Designing a nanobody against a YCII-related domain protein

Target, a YCII-related domain-containing protein from Chloroflexota: MGSFSEVPLPDFIYLIHPLREGFFENPTEEENTAMEEHFQYLKTGMHTGQVVLAGPCLDDTFGLVVFQAQDETSAHAFMMEDPSIQKNVMMAELHPFRISLLGTR

Starting nanobody: EVQLQASGGGFVQPGGSLRLSCAASGYTGSIYAIGWFRQAPGKEREFVSAINLYGEGTTYYADSVKGRFTISRDNSKNTVYLQMNSLRAEDTATYYCAPYLRGSRVGGGRGPDYWGQGTQVTVSS

A model of the two together, with the target as the first chain:
Amino acid sequence: MGSFSEVPLPDFIYLIHPLREGFFENPTEEENTAMEEHFQYLKTGMHTGQVVLAGPCLDDTFGLVVFQAQDETSAHAFMMEDPSIQKNVMMAELHPFRISLLGTR
Amino acid sequence: EVQLQASGGGFVQPGGSLRLSCAASGYTGSIYAIGWFRQAPGKEREFVSAINLYGEGTTYYADSVKGRFTISRDNSKNTVYLQMNSLRAEDTATYYCAPYLRGSRVGGGRGPDYWGQGTQVTVSS
């Protein structure tokens, strides 16, 4: 009884938060560069269909990435490859998620 | 309101080791990570290390301490530890532990009550 079935990929979210106290007031040049790379990382993920949506809270509390991955291990790997995390600008928390409702824009 | 108590500082020679503790008590439902910060006289407080309180406990380190410091947690004791090895004179500082809170930035304009007294680490011959 070996078979492959086509199952929708599970959803996940990660939230990002600055590690350094003064990030919003006085970002370093290195921090700004890492956040530019972070943006490109997410754009690429969106073009490949892996990232569903992403954006910052405008009150500076966290950034959000909603994405799909095969399992929690691969979701964690995707999150940890984010340049903002790789370069120690942001920490992240990963959560399994379900997109129950998704509107169109 | 969560209470964080940093302890374990002291005097140590270069190359030595210390283990700092950050014990948490009170309501912790809004905390998603605990971080260590340090401040030397005349310098800005800087990030040292952090650990997520969820999942497998992802760890984060400033470049200046990678490979020398190890952060860990003991969920049964609500305590986070910072093992500091291969200490150098430039590690001399007051070390603080602080919560990363949902809904606010770290520090967030909170004064001395947020940061507490910290614990002094002095690395000197």
């Amino acid at each position: 009884m070996g078979s492959f079935s086509e199952v929708p990929l599970p959803d996940f979210i990660y939230l990002i938060h600055p590690l350094r106290e003064g990030f919003f007031e006085n970002p370093t040049e290195e921090e700004n560069t890492a956040m530019e790379e972070h943006f490109q990382y997410l754009k690429t993920g969106m073009h490949t269909g892996q990232v569903v949506l992403a954006g910052p809270c405008l009150d500076d509390t966290f950034g959000l990435v909603v994405f799909q991955a095969q399992d929690e291990t691969s979701a964690h790997a995707f999150m940890m490859e984010d340049p903002s995390i790789q370069k120690n600008v942001m920490m992240a928390e990963l959560h399994p998620f379900r997109i129950s409702l998704l509107g169109t824009r | 309101e969560v209470q964080l108590q940093a302890s374990g500082g002291g005097f140590v020679q270069p190359g030595g080791s210390l283990r700092l503790s950050c014990a948490a008590s009170g309501y912790t439902g809004s905390i998603y990570a605990i971080g260590w910060f340090r401040q030397a006289p005349g310098k800005e407080r800087e990030f040292v290390s952090a650990i997520n309180l969820y999942g497998e406990g992802t760890t984060y380190y400033a470049d200046s301490v990678k490979g020398r410091f190890t952060i860990s947690r003991d969920n049964s004791k609500n305590t986070v530890y910072l093992q500091m090895n291969s200490l150098r004179a430039e590690d001399t500082a007051t070390y603080y532990c602080a919560p990363y809170l949902r809904g606010s930035r770290v520090g967030g304009g909170r004064g001395p009550d947020y940061w507490g007294q910290g614990t002094q680490v002095t690395v000197s011959s």

The site centres on target strands carrying H17 and M91 to E93, next to a loop with L19 and E21 and a helix with F24 and E25. The nanobody meets it with all three CDRs and part of its framework. Numbering is sequential along each chain, not an antibody scheme. Every structure and outcome here is a model's prediction, plausible but untested by experiment.

Each round makes changes to the binder and compares the result with the current lead, initially the starting nanobody. Residues are the binder's unless assigned to the target.

Q: What happens with Y100Q and S104N, both in CDR3?

A: The design comes out far behind in the prediction. Y100 lies against target L19 and M91 and hydrogen-bonds to the L19 backbone, while S104 only grazes target T61. The variant cannot be placed reliably, so it has no contacts to interpret. Losing the ring is a plausible cause.

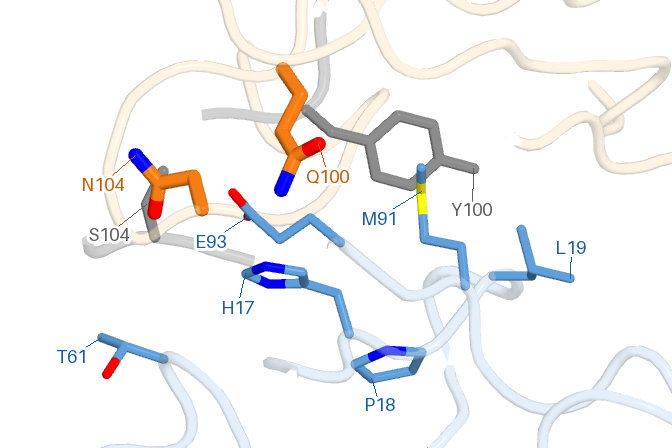
Y100Q and S104N near target L19, T61 and M91, with old side chains gray, new ones orange and target residues blue. Throughout, dashed lines are the polar contacts of just the one model drawn; the description keeps to bonds found in a majority of the models.

Q: How do Y54D and E56F in CDR2 fare?

A: They come out far ahead and are carried forward. Y54 hardly reaches target E93, and neither D54 nor the old E56 holds a contact. F56, however, rests against E72 and H76 on a target helix. That added surface probably explains the gain, though the changes are not tested separately.

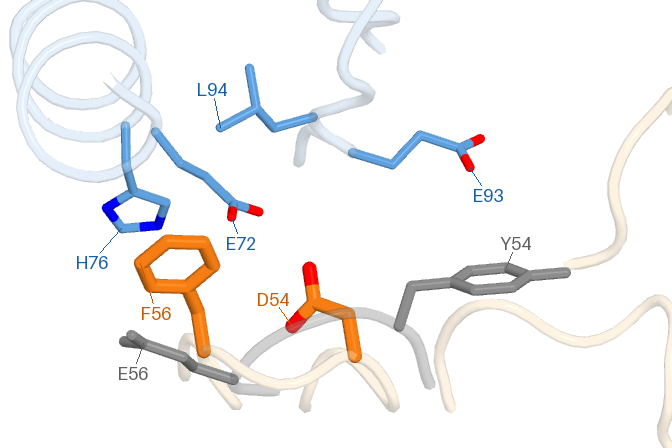
E56F and Y54D with target E72, H76, E93 and L94.

Q: What about F56K with R105Y in CDR3?

A: The prediction puts this pair far behind. K56 keeps target H76 but loses E72, despite its opposite charge. R105 forms salt bridges with target E25 and D60 and leans on F24. Y105 retains F24 and hydrogen-bonds to E25, but a neutral ring cannot pair charges.

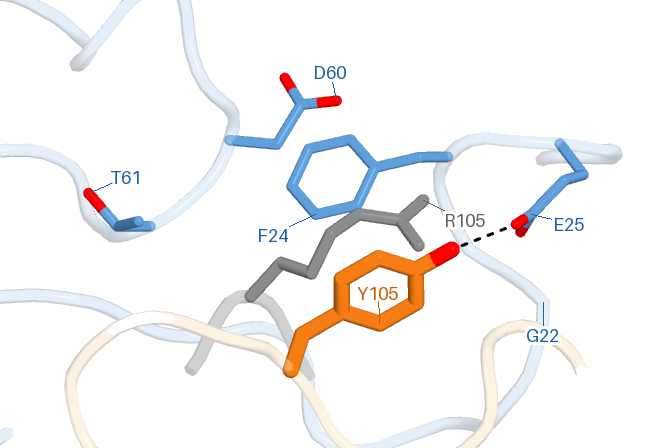
R105Y with target F24, E25 and D60.

Q: Where do F56S and, in CDR3, R102S leave the design?

A: It ends up far behind. S56 only brushes target H76, and S102 gives up the arginine's salt bridge to target E93 with nothing in its place. Both serines seem too short to do the old jobs.

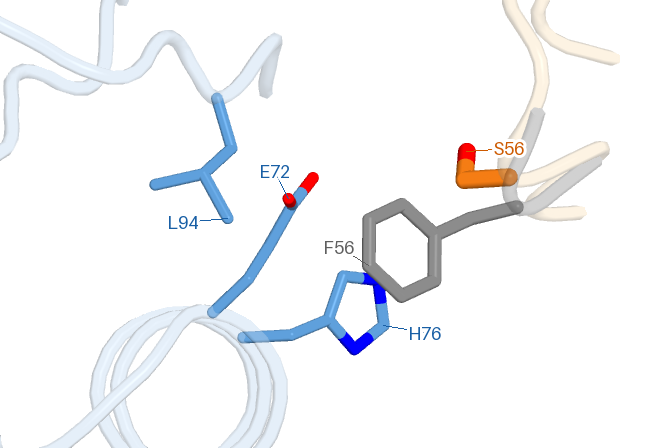
F56S with target E72, H76 and L94.

Q: What does G107P do in CDR3?

A: It comes out ahead in the prediction and joins the current lead. Glycine just skims target P18, whereas proline sits against target E21. Its ring adds contact surface and may also stiffen the loop in a useful shape.

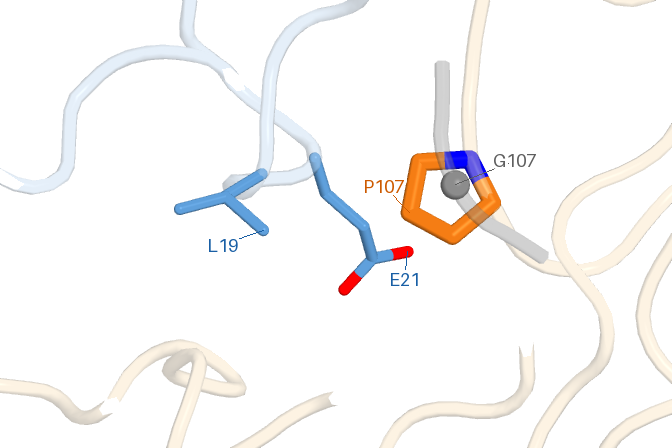
G107P with target L19 and E21.

Q: How does Y100F compare?

A: It comes out about level, and the current lead keeps its tyrosine. F100 still covers target L19 and M91 but lacks the hydroxyl that bonds to the L19 backbone. Binder Y60 also loses touch with that leucine. The ring appears to matter more than the hydrogen bond.

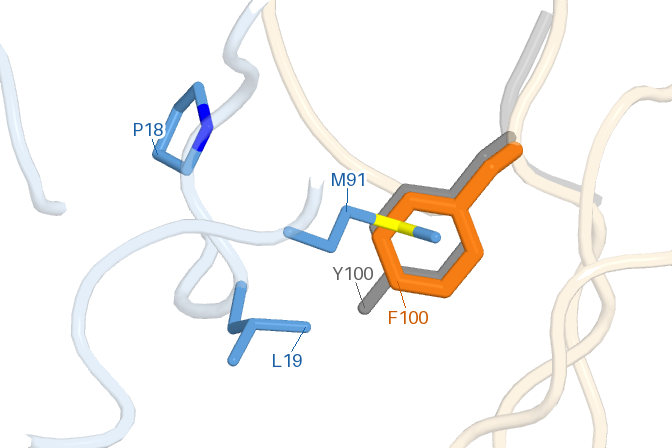
Y100F with target P18, L19 and M91.

Q: What follows from I31V in CDR1 together with F56T?

A: The variant falls far behind. Neither I31 nor V31 has a lasting contact with the target. F56 in the current lead spans target E72, H76 and L94, while the smaller threonine reaches only H76, making it the likelier cause.

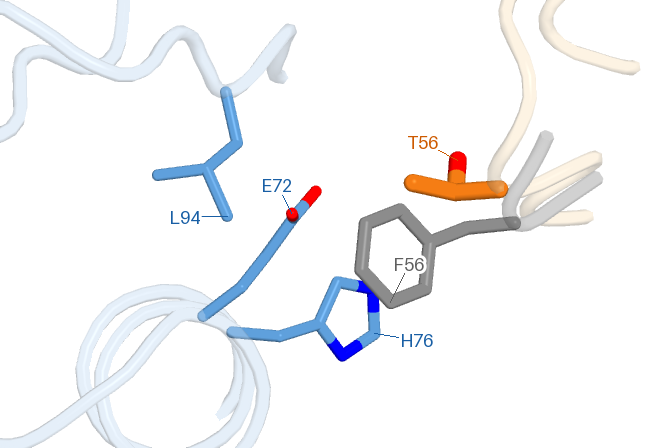
F56T with target E72, H76 and L94.

Q: What is the effect of Y100N and R105L?

A: This design comes out far behind. N100 lets go of target L19 and M91, and L105 trades its salt bridges for contact with target H17 and F62. The nanobody settles differently: F56 picks up target T73, while P107 and W115 leave target E21. Altering both CDR3 positions seems to unseat the loop.

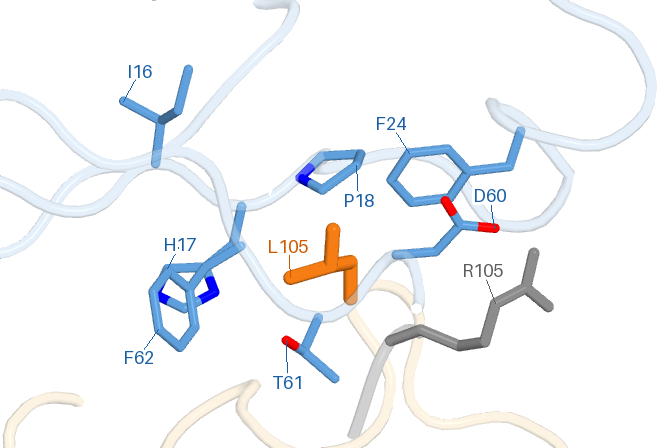
R105L with target H17, F24, D60 and F62.

Q: How do Y32V in CDR1 and V106S in CDR3 perform?

A: They come out ahead, and both enter the current lead. V32 keeps target M91 and E93 but drops the tyrosine's contact and hydrogen bond with H17. Position 106 stays marginal, grazing target P18 instead of E21. Elsewhere, R102 gains target L15 and P107 gains L19, while A33 loses M91. Smaller side chains may let CDR3 settle closer, but neither change can be credited alone.

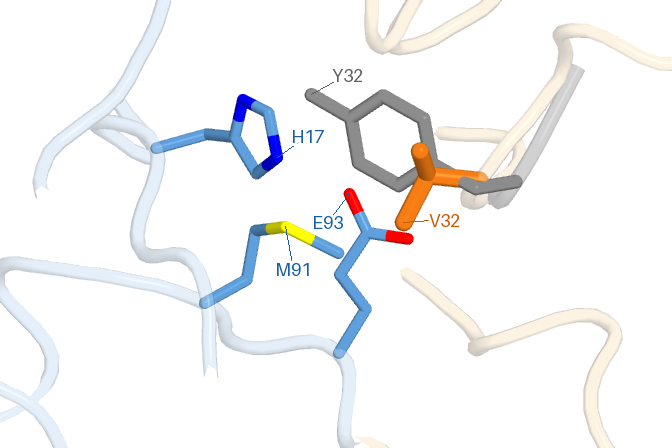
Y32V with target H17, M91 and E93.

Q: What comes of V32T and F56M?

A: The prediction leaves them far behind. The more polar T32 keeps target E93 but loses M91, which A33 picks up. M56 holds target E72 and H76 without reaching L94. R102 and P107 also lose target L15 and L19, respectively. A flexible methionine may be a poor substitute for a flat ring, though T32 could share the cost.

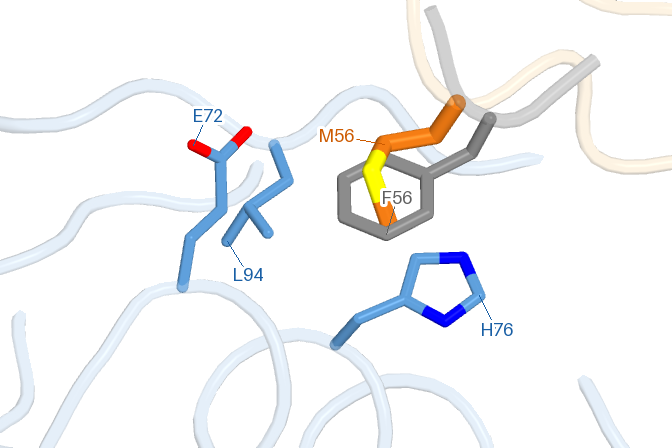
F56M with target E72, H76 and L94.

Q: What happens when A33P in CDR1 accompanies R102V?

A: The pair lands far behind. P33 makes fuller contact than alanine, meeting target M91 and E93, but V32 loses both. V102 retains target L15 without the salt bridge to E93, and framework F47 leaves target R20. The proline seems merely to take over its neighbour's role, while a charge pair disappears.

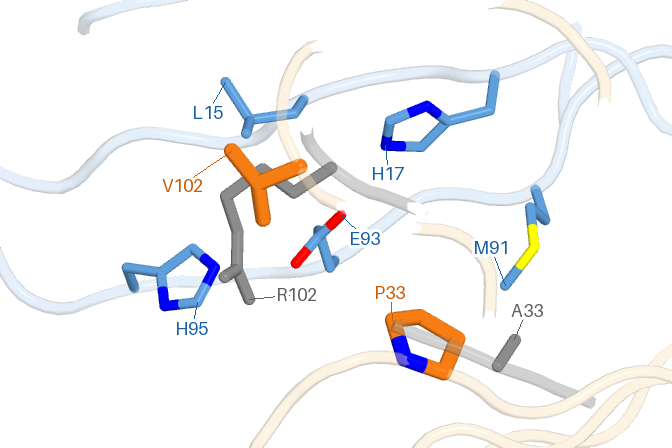
R102V and A33P with target L15, M91 and E93.

Q: How do R102S and P107N turn out?

A: They come out behind. S102 hydrogen-bonds to target E93, but the salt bridge and the L15 contact are gone. N107 abandons the proline's seat on target L19, R20 and E21. R105 also loses target F24 and E25, and F56 loses L94, suggesting a wider loosening.

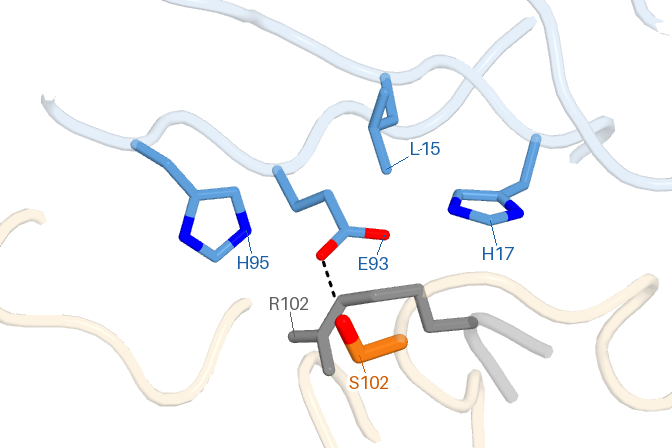
R102S with target L15 and E93.

Q: Where does F56L with S106R stand?

A: It stands behind the current lead. R106 gains a salt bridge to target E25, where serine had almost no contact. But L56 keeps only target H76, losing E72 and L94, and P107 slips off target L19. The new charge pair apparently does not cover those losses.

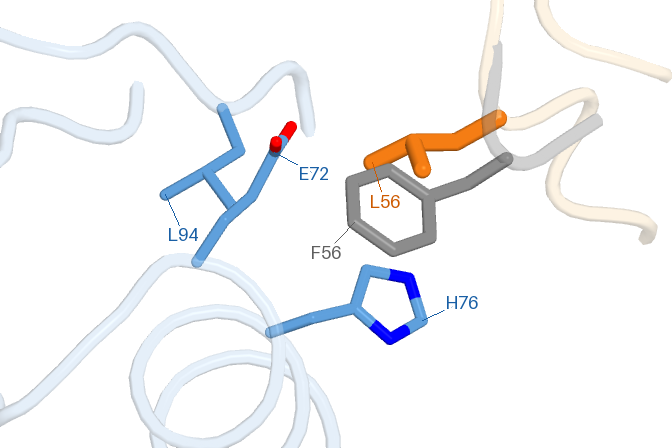
F56L with target E72, H76 and L94.

Q: What do F56Q and T58L do in CDR2?

A: In the prediction they come out behind. Q56 touches and hydrogen-bonds to target H76 but misses E72 and L94. L58 keeps target M80 while losing the threonine's hydrogen bond to H76. V32 moves from target M91 to H17, and A33 meets M91. The hydrogen bond is effectively handed over, leaving the ring's broad contact unreplaced.

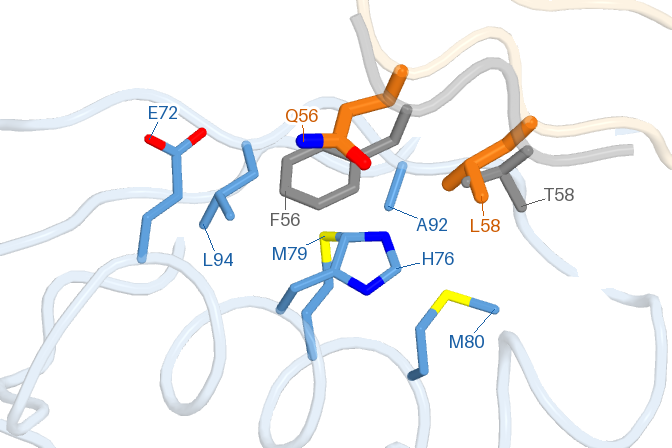
F56Q and T58L with target E72, H76, M80 and L94.

Q: How does R105V fare by itself?

A: The design comes out behind. Valine touches target D60 and T61 but loses F24 and the salt bridge to E25. R102 and P107 also lose target L15 and L19, respectively. This single change suggests that the arginine's reach, its charge or both matter.

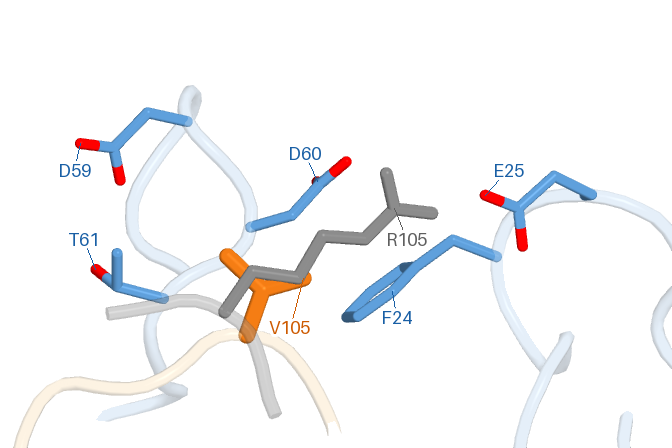
R105V with target F24, E25, D60 and T61.

Q: And what about R105F?

A: The prediction places it behind. The ring lies against target H17, T61 and F62, away from F24, E25 and D60, and the same neighbouring contacts vanish as with valine. Hydrophobic bulk does not appear to replace a positive charge beside these acidic residues.

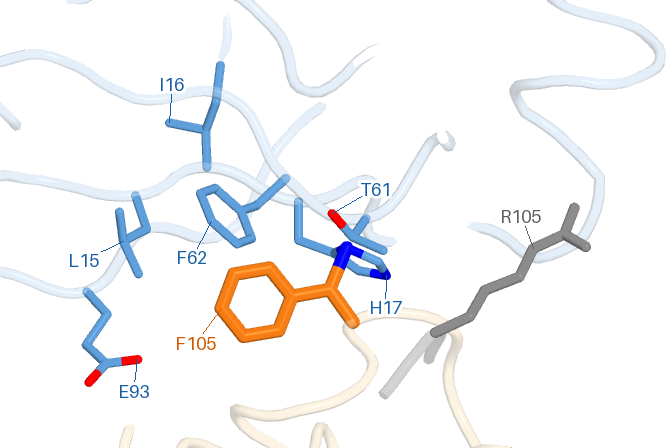
R105F with target H17, T61 and F62, the old binder superimposed on the new pose.

Q: What results from Y100K and R105L?

A: The variant comes out far behind. K100 meets target H17 instead of L19 and M91, and L105 touches only target T61. The binder changes position, with V32 leaving target M91 and E93, F47 leaving R20, and F56 gaining T73. Lysine probably suits the hydrophobic patch poorly, compounding the lost arginine.

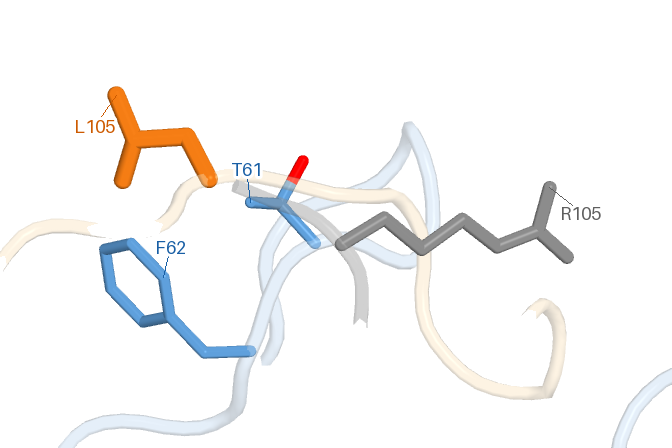
R105L with target T61 and F62, the old binder superimposed on the new pose.

Q: What does P107G do?

A: It comes out behind. Glycine only skims target P18, giving up L19, R20 and E21, and F56 loses target L94. This reversal agrees with the earlier G107P round: proline itself helps.

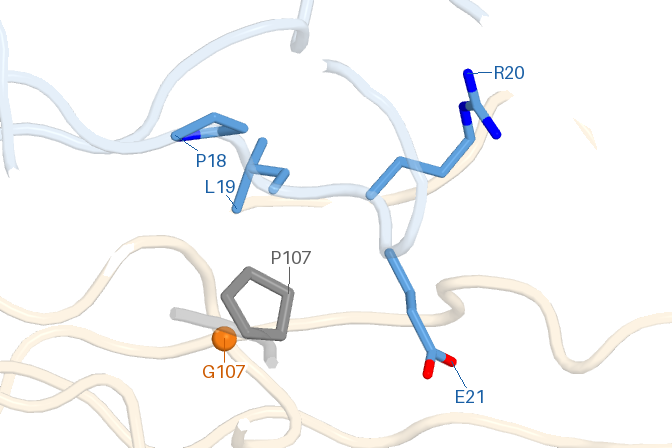
P107G with target P18, L19, R20 and E21.

The best design overall carries Y32V, Y54D, E56F, V106S and G107P. It comes out far ahead of the start, with a confidently predicted interface.

Final nanobody: EVQLQASGGGFVQPGGSLRLSCAASGYTGSIVAIGWFRQAPGKEREFVSAINLDGFGTTYYADSVKGRFTISRDNSKNTVYLQMNSLRAEDTATYYCAPYLRGSRSPGGRGPDYWGQGTQVTVSS

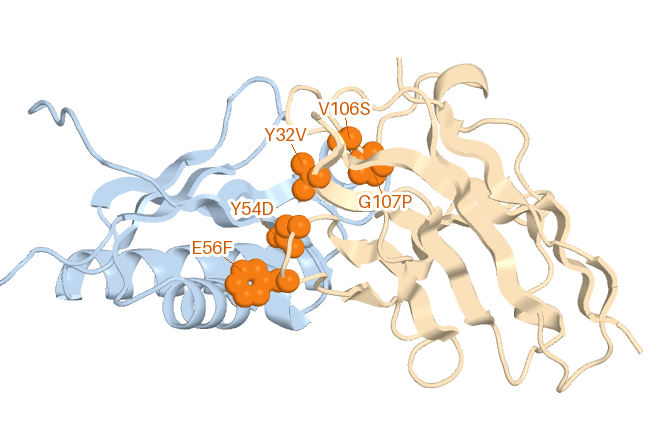
The whole final complex, with the target pale blue, the binder pale orange and side chains that differ from the start as orange spheres.

For this target, the predictions favor an aromatic ring at binder position 100, either tyrosine or phenylalanine, over target L19 and M91. They favor phenylalanine at 56 across target E72, H76 and L94. Every design replacing it falls behind, although always alongside another change. Proline suits 107, against the target's L19 to E21 loop, and valine is accommodated at 32 beside target M91 and E93.

Around these contacts, the predictions favor arginine at 105 for target E25 and F24, and, on evidence from paired changes only, arginine at 102 for target E93. The best design also retains R45 paired with target E21, F47 and W115 against that same loop, and backbone hydrogen bonds from N52 and Y60 to target A92, none of which these rounds vary.

The predictions argue against polar, non-aromatic side chains at 100, smaller or more flexible ones at 56, uncharged replacements for either CDR3 arginine, and glycine at 107.